Biochemist: The target is a NIPSNAP domain-containing protein from Caldilineaceae: MYINRRTFSTRIGRGEDAVSILKTGAKRLGWKPIYRILTSHFGTFGEVQLELEFETLADYEQFWADFDAAPETAGIMAQWLETVQEGGTNELWEVA

The starting nanobody is: EVQLQASGGGLVQAGGSLRLSCAASRSISSFFRSGWYRQAPGKQRELVASINMFGRTKYPDSVKGRFAISRDNAENTVYLQMNSLKPEDTAVYYCNTRFAKELQFWGQGTQVTVSS

The predicted pose of the binder on its target:
């Protein structure tokens, strides 16, 4: 099992907007993998994480290819780019 | 809005090398695909290299084995290493980033001139 963890820094005052974009986007796109949205309780201020679970590397790659190709994605990404700052990380972890 | 700054072009003799850089104003870790394109006078813009978020690369046969694309996420920069340059490689080179199929950004061109 693999966990894809994406970490973003939100622009000042946009933390709730970032969470809303992720929740609404996942719903509109009908995301099938298990996912969770995390906000910092203690630690880096204004940070949002998205974690998705995949059984295989092929599922991980196909999921993001489908995201790129979906007609709704350009609108979602345009809003996202106004909400988060530059930087962030995209990680892939294997569950031991 | 994403701004892309392409640099590293210039005049070089045939057989020489150049390294192009494309600096992005936003994190490239969110880009699905980045690429370099070129356009010679009177020709259509053509892809010369691409790299996706998984690190997989593509090249047309005309440059395969001579050009190499790479990405530095920490520097938000995509590079094109061009070796064994030929006069036919003379063109304006453009970088491109893609967040989604319908959301792409283009840099200003950088001139590459290869003399015989």

Structural biologist: Every structure here is modelled, so read each effect on binding as a prediction, not a measurement.

Biochemist: In the binder's CDR3, K101 hydrogen-bonds through its backbone to target D68. Is the K101A variant predicted to bind more strongly?

Structural biologist: No, it is predicted to bind more weakly, with no reliable placement on the target. Alanine keeps the same backbone, so those bonds don't explain the decline. The starting sequence remains the working design.

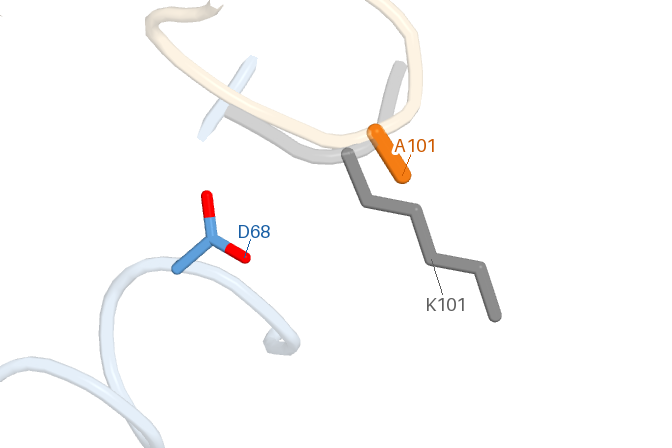
K101A beside target D68, with the old side chain gray, the new one orange and the target blue. Here and below, any dashes link polar atoms that lie close in one sampled model; the text goes by what most predictions agree on, which may be fewer bonds.

Biochemist: F32 in CDR1 rests on target A65 and D68, and F54 in CDR2 on target Y60, E61 and W64. Do F32W and F54N together reduce predicted affinity?

Structural biologist: No, predicted affinity seems steady, and neither is kept. W32 has no consistent partner, while N54 hydrogen-bonds to target Y60 and E61. Binder F31 gains packing on target W64 and W80, and binder R33 a salt bridge to target D68, perhaps offsetting the lost packing.

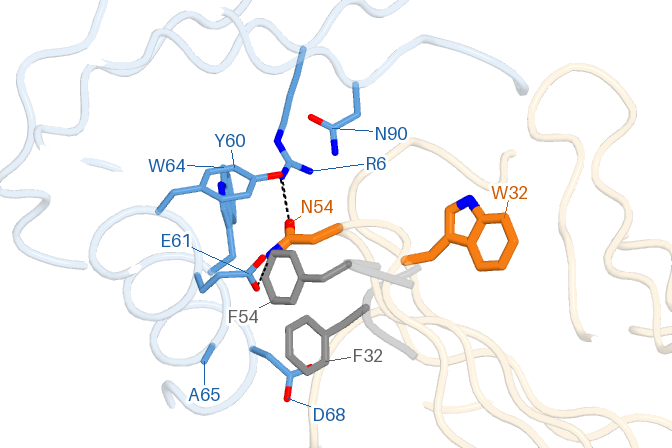
F32W and F54N with target residues including Y60, E61, W64 and D68.

Biochemist: S30 in CDR1 only grazes target F8. Explain what S30N does to modelled binding.

Structural biologist: It leaves modelled binding about unchanged. The binder's position is too uncertain to assign contacts, and the working design keeps serine.

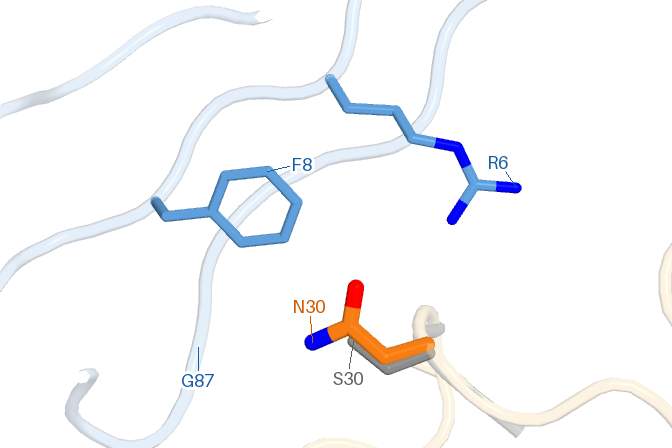
S30N with target R6, F8 and G87.

Biochemist: L103 in CDR3 lies against A74, M77 and A78 on a target helix. Is predicted binding lost with L103A?

Structural biologist: Yes, predicted binding declines, and no dependable pose emerges. Alanine is probably too short to cover this nonpolar patch, so leucine stays.

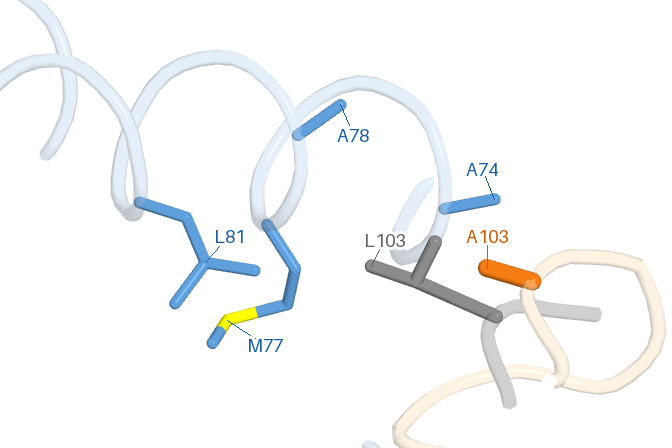
L103A with target A74, M77, A78 and L81.

Biochemist: In CDR2, F54 covers target Y60, E61 and W64, while R56 forms a salt bridge with that glutamate. True or false: F54L with R56A would boost predicted affinity.

Structural biologist: False; computed affinity goes down, and the pose is uncertain. Losing the ring, the charge pair or both could be responsible.

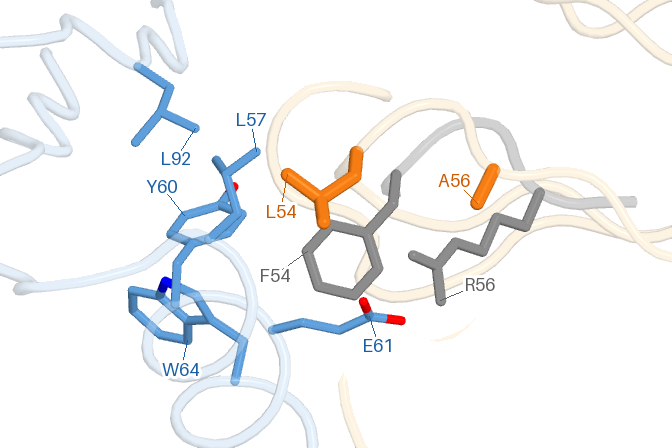
F54L and R56A with target residues including Y60, E61 and W64.

Biochemist: Binder F32 touches target A65 and D68, and binder L103 touches target A74, M77 and A78. Is the variant with F32N and L103I predicted to bind more strongly?

Structural biologist: No, weaker binding is predicted, without a trustworthy arrangement. Asparagine offers less nonpolar surface and isoleucine branches differently, but their effects can't be separated here.

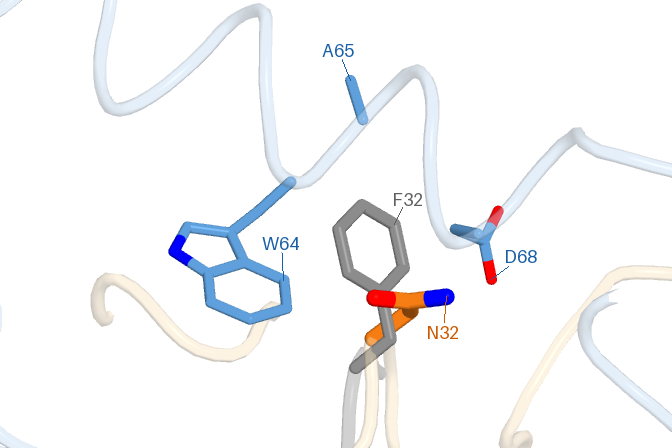
F32N laid onto the earlier design's pose, with target W64, A65 and D68.

Biochemist: A100 in CDR3 sits against target T73 and A74. Does A100Y reduce computed affinity?

Structural biologist: Yes, computed affinity decreases, and the binder can't be placed reliably. There may be too little room for a ring against this helix, so alanine stays.

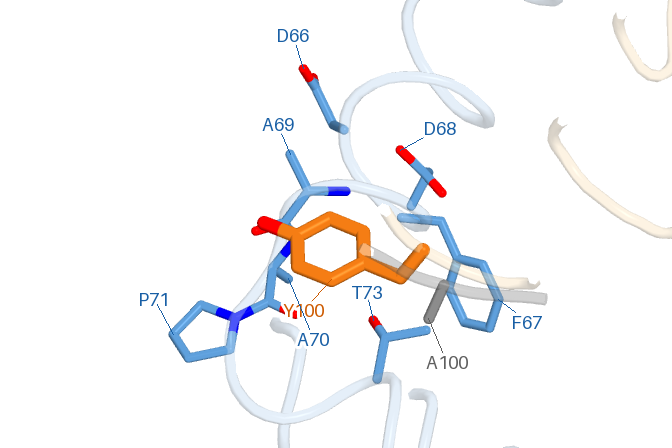
A100Y laid onto the earlier design's pose, with target residues including D68, P71 and T73.

Biochemist: S27 in CDR1 touches target E86 and hydrogen-bonds to the neighbouring G87 backbone, while binder L103 covers the patch around target M77. True or false: S27T with L103R would boost predicted affinity.

Structural biologist: False; predicted affinity falls, leaving the pose in doubt. A charge on that nonpolar patch is a plausible cause, though threonine may contribute.

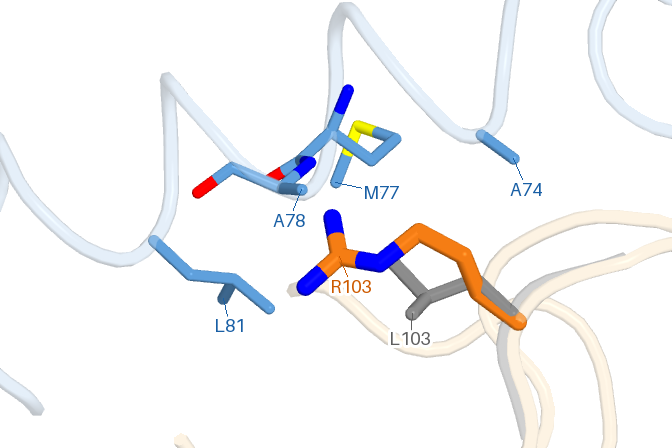
L103R laid onto the earlier design's pose, with target A74, M77, A78 and L81.

Biochemist: R26 in CDR1 hydrogen-bonds to the backbones of target L81 and V84, close to target R11. F99 in CDR3 contacts target M77 and L81. Is predicted binding lost with R26Y and F99L?

Structural biologist: No, predicted binding is gained, and both replacements enter the working design. Y26 hydrogen-bonds to target W80 and rests on L81, while L99 keeps the phenylalanine's partners. Binder V2 and S25 now reach target L81 and E86 respectively, and binder S27 pairs backbone to backbone with target G87. Relieving repulsion between the arginines may help, but neither replacement can be credited alone.

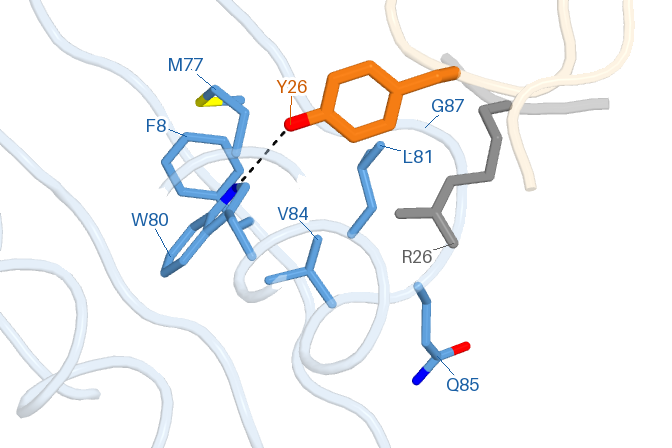
R26Y with target residues including F8, W80, L81 and V84.

Biochemist: The backbone of S29 in CDR1 hydrogen-bonds to target N90. True or false: S29L would boost predicted affinity.

Structural biologist: False; predicted affinity drops sharply, with no convincing pose. Leucine's bulk may keep the loop from approaching the target strand, so serine stays.

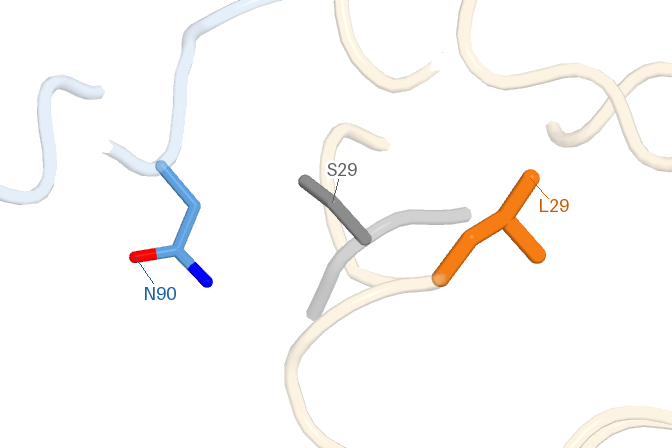
S29L with target N90.

Biochemist: Binder L99 contacts target M77 and L81, and binder L103 contacts target A74 and M77. Is the variant with L99G and L103G predicted to bind more strongly?

Structural biologist: No, it is predicted to bind far more weakly, and its placement is unresolved. Two glycines remove the side chains flanking that methionine and probably loosen CDR3 as well.

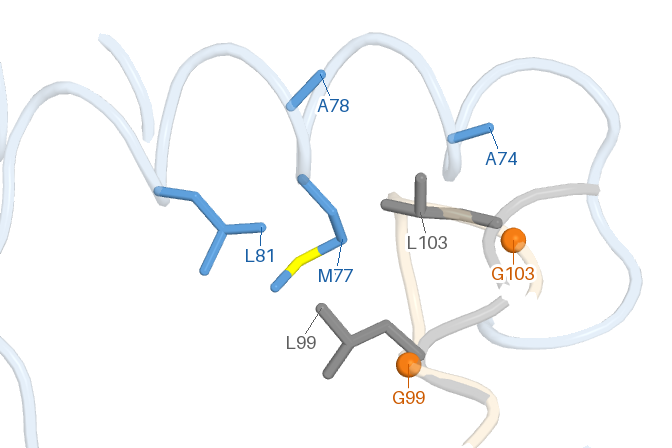
L99G and L103G laid onto the earlier design's pose, with target A74, M77, A78 and L81.

Biochemist: In the working design, F32 lies across target W64, A65 and D68. Does F32Y reduce modelled affinity?

Structural biologist: No, modelled affinity seems steady. Tyrosine meets the same partners, suggesting that the hydroxyl adds little. Phenylalanine is retained.

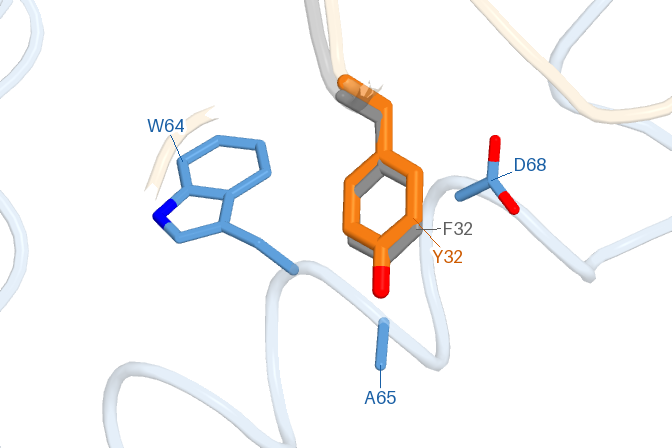
F32Y with target W64, A65 and D68.

Biochemist: In CDR3, R98 forms a salt bridge with target D68, and E102 just brushes target A74. Explain what R98Y with E102W does to predicted binding.

Structural biologist: The pair greatly impairs predicted binding and yields no reliable pose. Tyrosine cannot form the salt bridge and tryptophan may crowd the helix; either could matter.

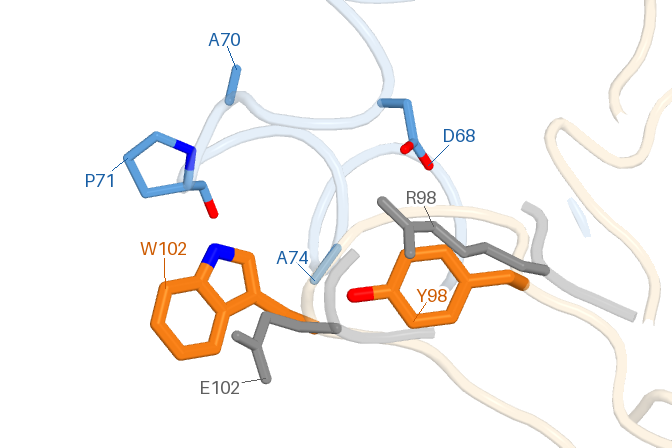
R98Y and E102W with target D68, A70, P71 and A74.

Biochemist: Binder F32 and F54 share target W64, and between them cover its neighbours Y60, E61, A65 and D68. Is predicted binding lost with F32I and F54M?

Structural biologist: Yes, predicted binding declines. I32 no longer reaches target A65, and M54 trades target W64 for L57. New hydrogen bonds appear elsewhere, yet the rings seem to suit this helix better, and both stay.

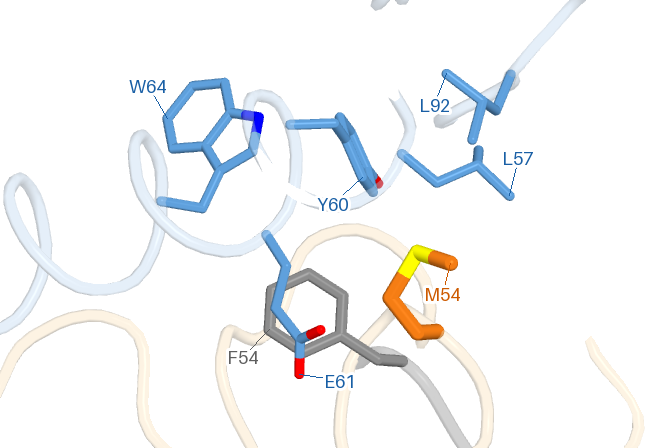
F54M with target L57, Y60, E61, W64 and L92.

Biochemist: Binder Y26 hydrogen-bonds to target W80 and leans on L81. True or false: Y26D would boost computed affinity.

Structural biologist: False; computed affinity goes down. Aspartate loses both contacts and sits near target E86, which probably repels it. Binder S27 and S29 also lose backbone hydrogen bonds to target G87 and N90, so the disturbance seems to spread along CDR1.

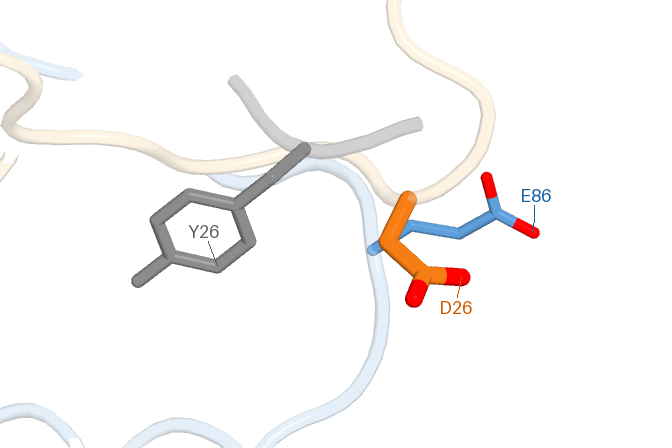
Y26D with target E86, the old binder laid onto the new pose.

Biochemist: A100 of the working design touches target T73. Is the A100L variant predicted to bind more strongly?

Structural biologist: No, much weaker binding is predicted, with no clear placement. With both leucine and tyrosine doing worse than alanine, limited space is the likely reason.

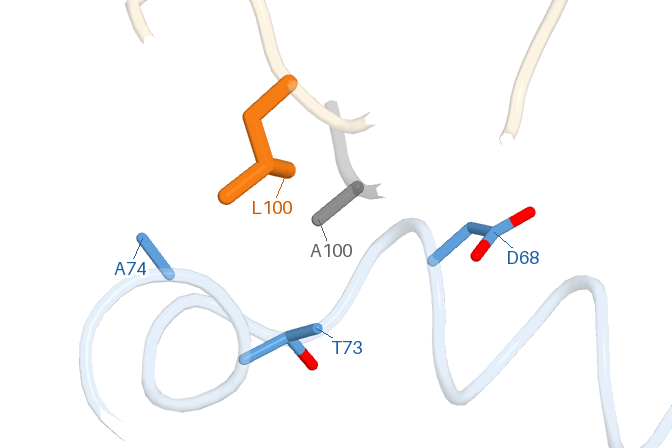
A100L with target D68, T73 and A74.

Biochemist: Binder L103 spans target A74 and M77. Does L103V reduce predicted affinity?

Structural biologist: Yes, predicted affinity decreases. Valine keeps target A74 but loses M77. As with alanine, being nonpolar seems insufficient without leucine's reach.

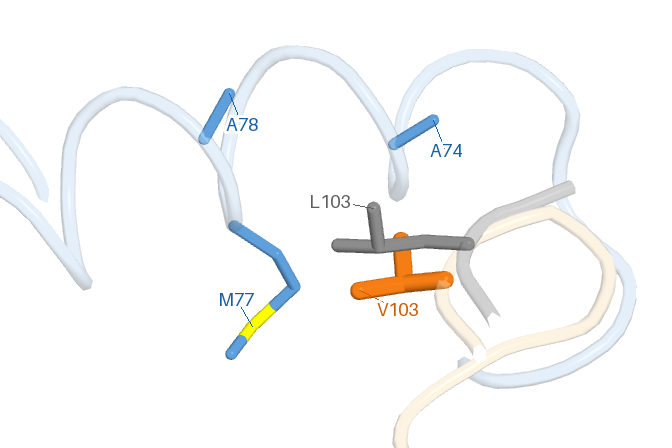
L103V with target A74, M77 and A78.

Biochemist: Binder S27 makes a backbone-to-backbone hydrogen bond with target G87. Explain what S27V does to modelled binding.

Structural biologist: It enhances modelled binding and joins the working design. Valine settles against target F8, G88 and T89, and binder Y26 gains packing on target F8 and W80. A compact nonpolar side chain probably seats this part of CDR1 more snugly.

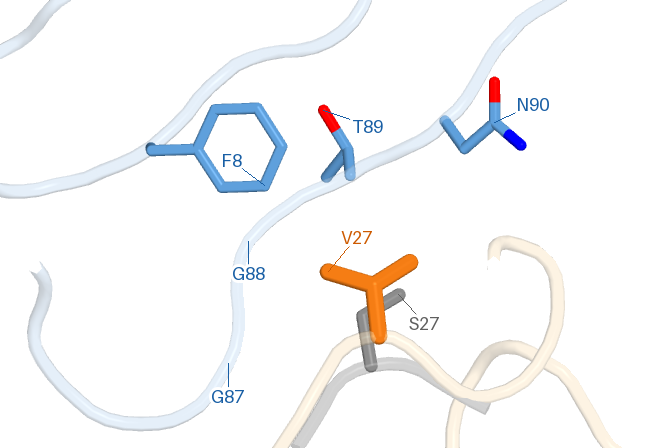
S27V with target F8, G87, G88, T89 and N90.

Biochemist: Binder S30 now makes only glancing contact with target R6 and N90. Is predicted binding lost with S30N in this setting?

Structural biologist: No, predicted binding is gained, and the replacement is kept. Asparagine hydrogen-bonds to both residues and lies against the arginine, although binder Y26 loses its contact with target F8. The amide reaches farther than serine's hydroxyl and can both donate and accept hydrogen bonds. Since S30N made little difference earlier, the intervening replacements may have positioned the loop to use it.

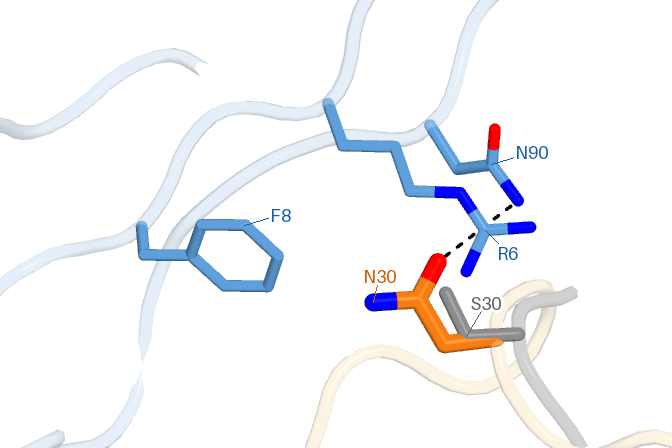
S30N with target R6, F8 and N90.

Biochemist: Which design comes out best overall?

Structural biologist: The one carrying R26Y, S27V, S30N and F99L. It is predicted to bind far better than the starting nanobody, with a confidently modelled interface: EVQLQASGGGLVQAGGSLRLSCAASYVISNFFRSGWYRQAPGKQRELVASINMFGRTKYPDSVKGRFAISRDNAENTVYLQMNSLKPEDTAVYYCNTRLAKELQFWGQGTQVTVSS

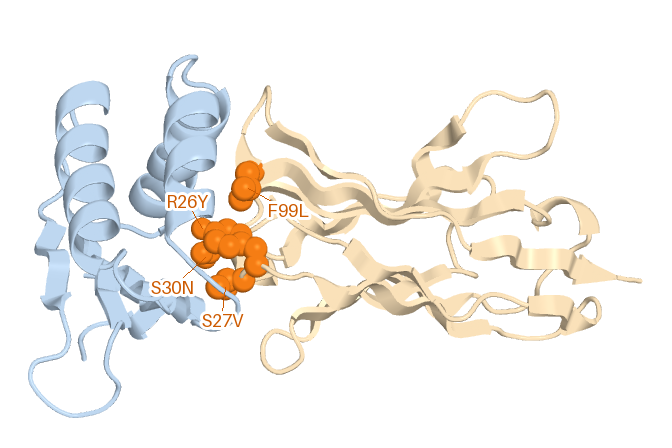
The final complex, with the target pale blue, the binder pale orange and the side chains that differ from the start as orange spheres.

Biochemist: What does this target want from a binder?

Structural biologist: In CDR1, the predictions favor tyrosine at 26 against target W80 and L81, valine at 27 against target G88 and T89, and a small serine at 29. In that setting, asparagine at 30 links target R6 and N90.

Around target W64, they favor aromatic rings at binder positions 32 and 54, with phenylalanine or tyrosine serving at 32. Binder R56 and R98 pair with target E61 and D68, though neither arginine's contribution is isolated. In CDR3, they favor leucines at 99 and 103 around target M77, alanine at 100 and the original lysine at 101.

They argue against bulk at binder positions 29 and 100, negative charge at 26, shortening 103, and removing both rings at 32 and 54. They also suggest that a neutral replacement deserves another look once its neighbours change.